# Designing an antibody against ribosomal protein uS19

A lysine in a loop just beyond a helix stands out on this target, because both the heavy and light chains of the starting antibody Fv reach it. The target is small ribosomal subunit protein uS19 from Chlamydia trachomatis serovar D.

Target sequence: MSRSLRKGPFVDHHLLKKVRDMNALEKKTPIKTWSRRSMITPEMIGHTFEVHNGRKFLTVFVSETMVGHKLGEFSPTRMFKSHPVKKG

Starting design: VH: QVQLVQSGAEVKKPGSSVKVSCKASGGTYEVDLISWVRQAPGQGLEYLGWIIINYGNTKYNEKFKGRVTITADKSTSTAYMELSSLRSEDTAVYYCARYQRGYGDEEPPKNYWGQGTMVTVSS VL: DVVMTQSPLSLPVTLGQPASISCRSSQSLLDFRGDNMLYWFQQRPGQSPRRLIYKASNRDSGVPDRFSGSGSGTDFTLKISRVEAEDVGVYYCMQNIENIDTFGQGTKLEIK

That lysine is target K27. Antibody residues are labelled heavy or light and numbered sequentially along each chain, not by an antibody convention. Each candidate is built from, and compared with, the best design so far, called the baseline. All structures and binding effects here are computed, and none has been checked by experiment.

## Candidate 1

Q: Are heavy W50S and light M37N tolerated without loss of predicted affinity?

A: No, predicted affinity is lost. Heavy W50 lies against target K27 and T29, while light M37 only grazes target E26. The candidate cannot be placed reliably on the target. Losing the broad tryptophan ring is a plausible cause, though the substitutions are not tested separately.

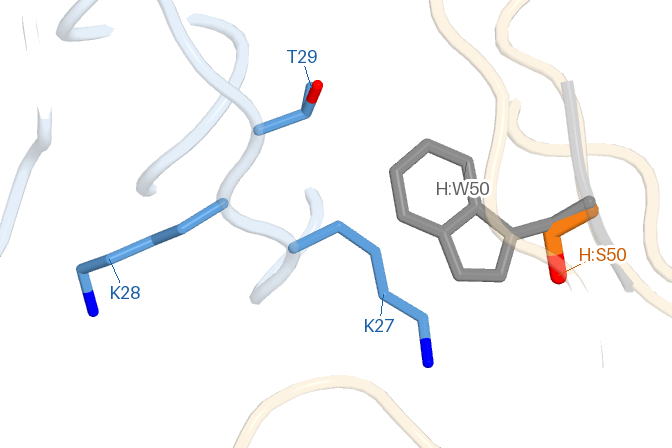
Heavy W50S is overlaid on the baseline pose near target K27, K28 and T29, with the old side chain gray, the new one orange and the target blue. Throughout, dashed lines are the polar contacts of just the one model drawn; the text follows the consensus of the predictions, so the two can differ.

## Candidate 2

Q: Does heavy Y55Q damage modelled binding to the target?

A: It does; modelled binding suffers. Heavy Y55 rests against target K18 and D21 and hydrogen-bonds to D21. No trustworthy pose emerges with glutamine, which can donate a hydrogen bond but probably lacks the ring's reach and packing surface.

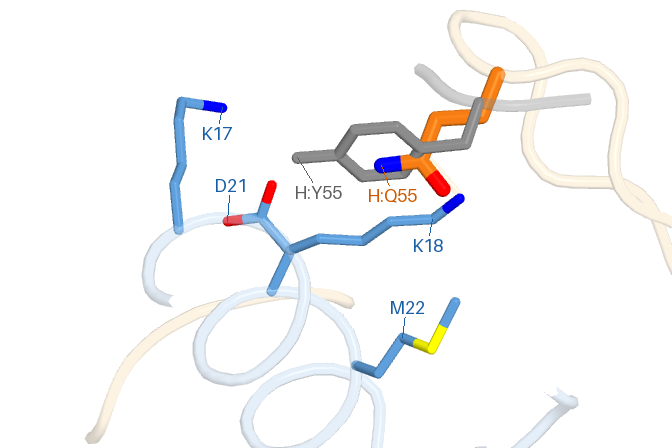
Heavy Y55Q is overlaid on the baseline pose near target K18 and D21.

## Candidate 3

Q: Do heavy L33H and Y103F reduce the binder's predicted affinity?

A: Yes, they are predicted to reduce it. Heavy L33 sits against target L25 and K27, whereas heavy Y103 has no lasting contact. The candidate's pose is uncertain. Polar histidine may suit that greasy patch poorly, but either substitution could contribute.

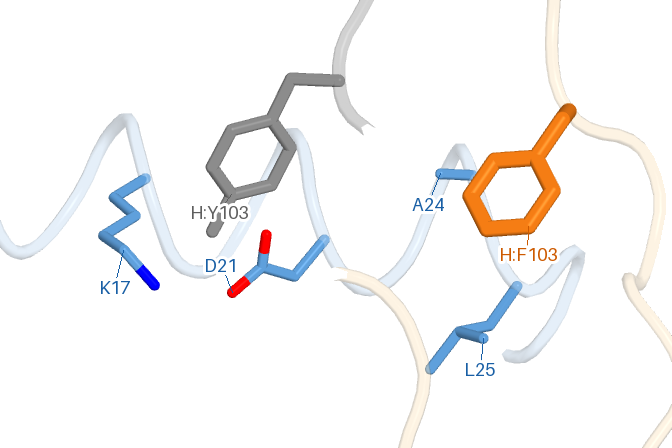
Heavy Y103F is overlaid on the baseline pose with target D21, A24 and L25.

## Candidate 4

Q: Do heavy W50D and R101F bring about stronger predicted binding than the baseline's?

A: No, predicted binding weakens. The pair replaces the ring lying on target K27 and T29 and the arginine touching target A24, and no dependable complex results. Aspartate beside a lysine looks attractive, but here the charge apparently fails to repay what the pair removes.

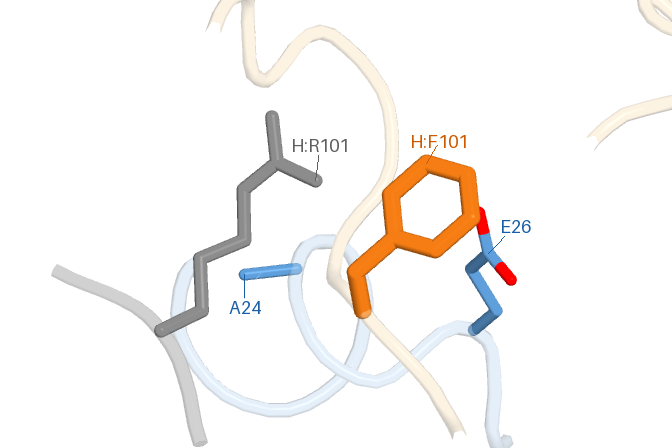
Heavy R101F is overlaid on the baseline pose near target A24 and E26.

## Candidate 5

Q: Do heavy E30D and E106G make this a weaker binder in the model?

A: No, the model predicts a stronger one. Heavy E30 has no steady partner, but the shorter D30 forms a salt bridge with target K17. Heavy position 106 makes no stable contact before or after. Elsewhere, heavy Y99 gains packing and a hydrogen bond with target E26. These contacts may explain the gain, which belongs to the pair. Both substitutions enter the baseline.

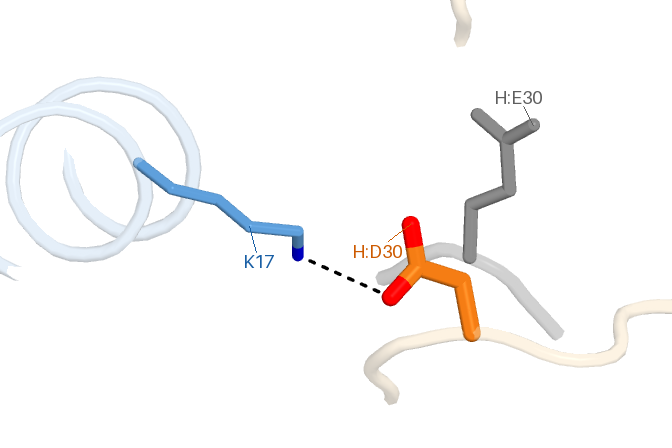
Heavy E30D is shown with target K17.

## Candidate 6

Q: Are heavy Y99D and R101K tolerated without loss of computed affinity?

A: Yes, and computed affinity even improves. Heavy Y99 touches target L25 and E26 and hydrogen-bonds to E26, whereas D99 merely brushes L25. Heavy K101 keeps the arginine's salt bridge to target D21 and contact with A24, and adds packing against D21. Lysine may fit the helix more snugly, but the contacts do not fully explain a gain amid such losses. Both substitutions are carried forward.

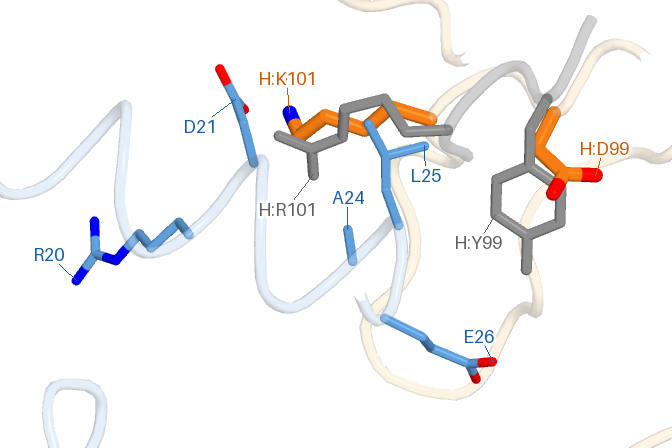
Heavy R101K and Y99D are shown with target D21, A24, L25 and E26.

## Candidate 7

Q: Do heavy W50Q and Y55W damage predicted binding?

A: They do; predicted binding suffers badly. In the baseline, heavy W50 covers target K27 and T29, and heavy Y55 meets target K18 and D21. The candidate has no reliable pose. Glutamine offers less flat surface, and tryptophan is bulkier than tyrosine and lacks its hydroxyl, so both may hurt.

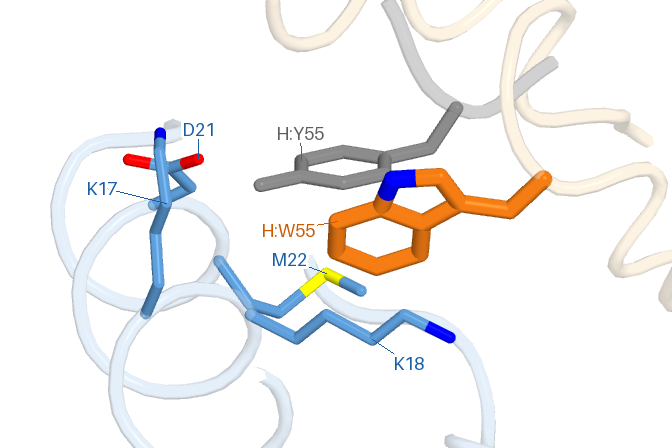
Heavy Y55W is shown with target K18, D21 and M22.

## Candidate 8

Q: Do heavy V31H and W50D reduce the expected affinity?

A: Yes, expected affinity falls sharply. Heavy V31 fits against target D21 and L25, where histidine may be too large, and the ring over target K27 and T29 is again removed. Without a credible pose, or either substitution tried alone, the cause remains open.

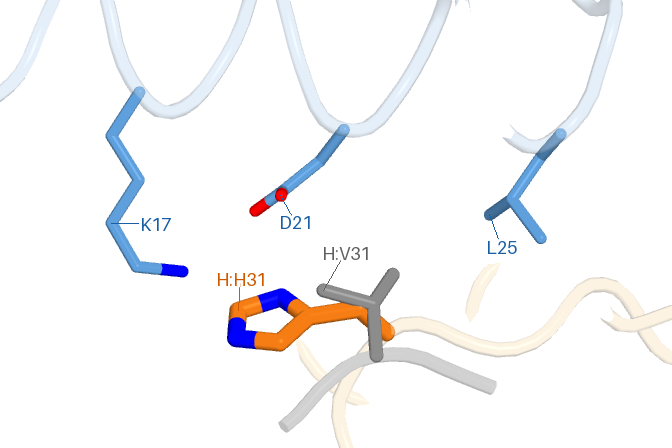
Heavy V31H is overlaid on the baseline pose near target D21 and L25.

## Candidate 9

Q: Do heavy I52P and light R33L bring about stronger modelled binding than the baseline's?

A: No, modelled binding weakens greatly. Heavy I52 spans target M22 and L25, while proline reaches only M22. Light R33 skims target N23, and leucine there has no steady contact. Heavy P109 gains contact with target E26. Reduced hydrophobic cover of L25, or proline's backbone constraint, could explain the drop, though the light substitution may share in it.

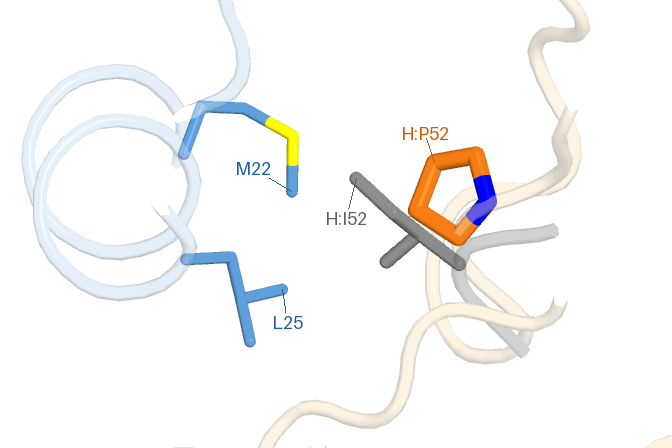
Heavy I52P is shown with target M22 and L25.

## Candidate 10

Q: Is heavy I34A predicted to make this a weaker binder?

A: No, a stronger one is predicted. Neither isoleucine nor alanine holds a contact with the target, and light N99 loses backbone hydrogen bonds involving target K27 and K28. The contacts do not explain the gain; a smaller side chain might let the neighbouring loop settle differently. Heavy A34 joins the baseline.

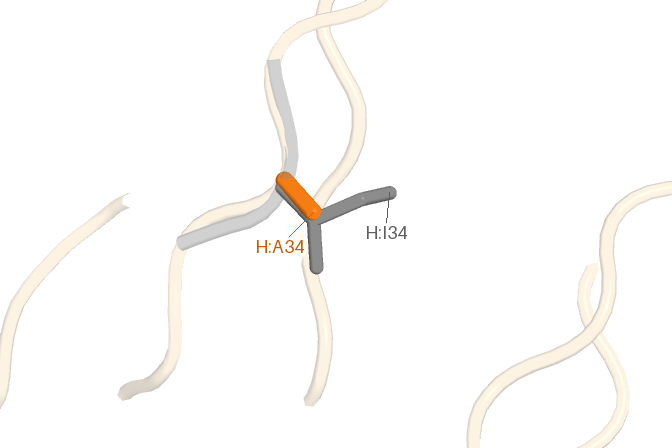
Heavy I34A is shown, with no target residue near enough to draw.

## Candidate 11

Q: Is heavy Q100M tolerated without loss of predicted affinity?

A: Yes, with predicted affinity about unchanged. Neither side chain engages the target steadily, so exchanging a polar one for a nonpolar one of similar length seems to matter little. The baseline keeps heavy Q100.

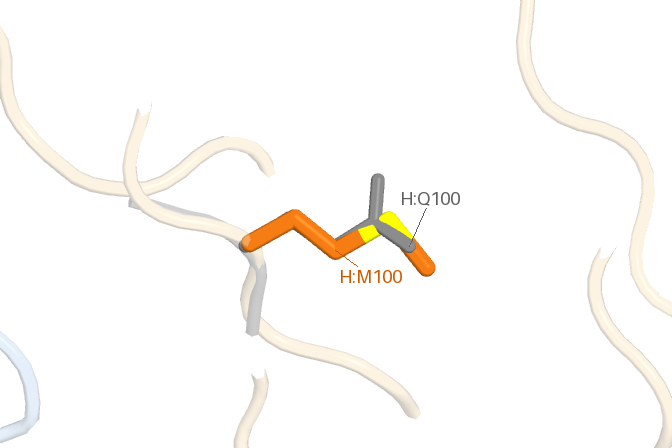
Heavy Q100M is shown, with no target residue within drawing range.

## Candidate 12

Q: Do heavy L33W and N57R damage computed binding?

A: They do; computed binding suffers severely. Heavy L33 nestles against target L25 and K27, and heavy N57 hydrogen-bonds to target T29. The new contacts cannot be modelled with confidence. Both replacements are larger and may crowd the interface, and arginine brings positive charge toward a lysine-rich loop.

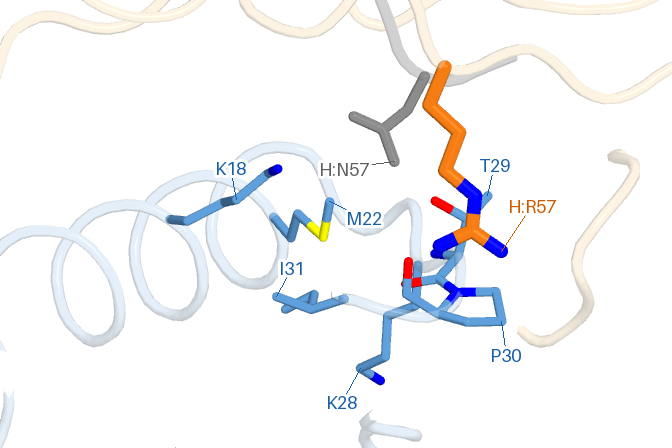
Heavy N57R is overlaid on the baseline pose near target K28, T29 and P30.

## Candidate 13

Q: Does heavy Y55F reduce the binder's predicted affinity?

A: Yes, predicted affinity drops. Phenylalanine keeps the packing against target K18 and D21 but loses the hydrogen bond to D21, while heavy N57 gains packing with target T29. Only the hydroxyl is removed, which suggests that its bond matters. Together with heavy Y55Q, this points to a need for both ring and donor.

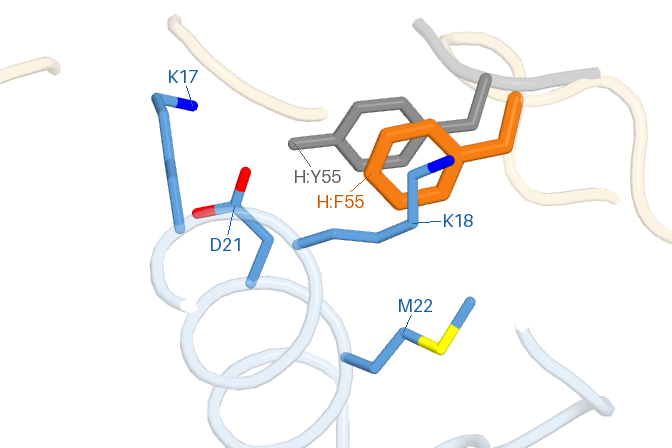
Heavy Y55F is shown with target K18 and D21.

## Candidate 14

Q: Do heavy D30Y and light D101W bring about stronger expected binding than the baseline's?

A: No, binding is expected to weaken. Heavy Y30 leans on target D21, ending a close approach of like charges but giving up the salt bridge to target K17. Light W101 hardly reaches target K27, where aspartate forms another salt bridge. Light N99 regains its bonds to target K27 and K28, while light N96 loses one to the target E26 backbone. The lost salt bridges are the likeliest cause, in unknown shares.

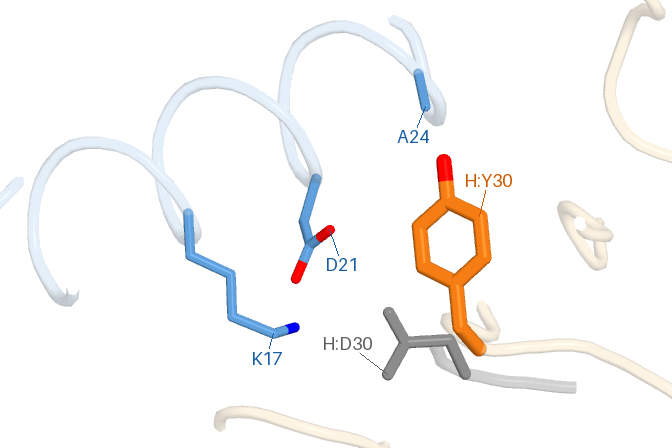
Heavy D30Y is shown with target K17, D21 and A24.

## Candidate 15

Q: Does heavy P109W make this a weaker binder in the model?

A: Yes, it is predicted to be much weaker. Heavy P109 tucks against target A24 and L25, while tryptophan only grazes A24 and E26. Heavy K101 loses contact with target A24, and light N96 loses its bond to the target E26 backbone, though light N99 gains one to the target K28 backbone. The bulky ring probably disturbs a close fit.

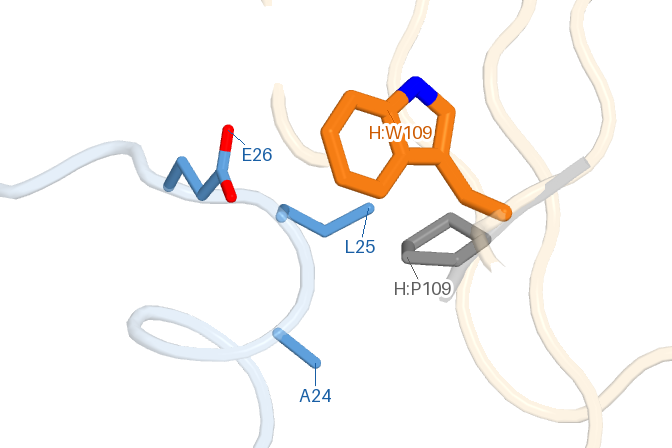
Heavy P109W is shown with target A24, L25 and E26.

## Candidate 16

Q: Are heavy V31Y and light R33D tolerated without loss of modelled affinity?

A: No, much of the modelled affinity is lost. Heavy V31 touches target D21 and L25, and light R33 lies near the like-charged target K28. Reversing that charge looks helpful, yet no convincing pose emerges. Tyrosine may overfill the valine's space, as histidine might, but neither is tested alone.

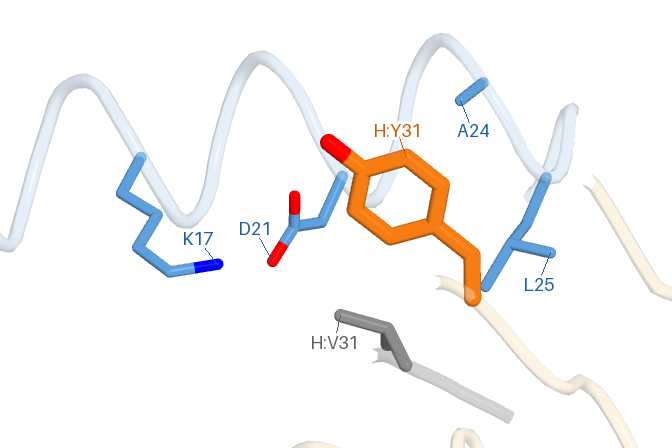
Heavy V31Y is overlaid on the baseline pose near target D21, A24 and L25.

## What this target wants

The best design is candidate 10, which carries heavy E30D, I34A, Y99D, R101K and E106G and is predicted to bind far better than the start, with a confidently modelled interface.

Final design: VH: QVQLVQSGAEVKKPGSSVKVSCKASGGTYDVDLASWVRQAPGQGLEYLGWIIINYGNTKYNEKFKGRVTITADKSTSTAYMELSSLRSEDTAVYYCARDQKGYGDGEPPKNYWGQGTMVTVSS VL: DVVMTQSPLSLPVTLGQPASISCRSSQSLLDFRGDNMLYWFQQRPGQSPRRLIYKASNRDSGVPDRFSGSGSGTDFTLKISRVEAEDVGVYYCMQNIENIDTFGQGTKLEIK

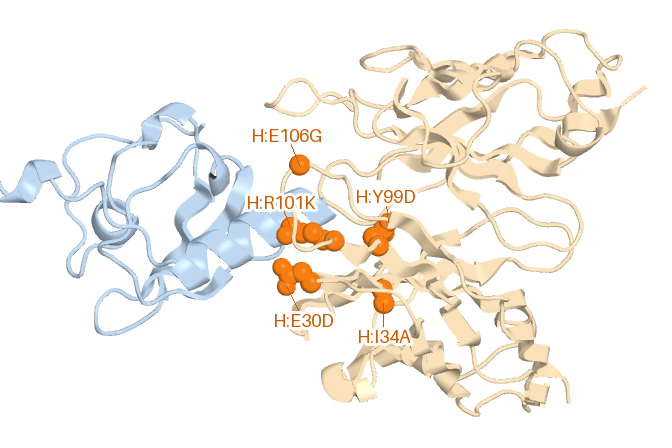
The final complex shows the target in pale blue, the binder in pale orange and the side chains that differ from the start as orange spheres.

Along the target helix, the predictions favor compact nonpolar side chains around L25, supplied by heavy V31, L33, I52 and P109. They also favor partners for the helix's charges: heavy D30 for target K17, and heavy K101 and the hydroxyl of heavy Y55 for target D21.

In the loop, the favored design flanks target K27 with aromatic heavy W50 and aliphatic heavy L33, and meets its charged tip with light D101 and N96. Light Y39 and K55 offer target E26 a hydrogen bond and a positive charge, and heavy N57 bonds to target T29.

The predictions argue against adding bulk around target L25, removing the heavy Y55 hydroxyl, replacing heavy W50 with a smaller polar residue, or trading salt bridges for rings. Among these warnings, only those at heavy Y55 and P109 rest on single substitutions; the rest are inferred from pairs.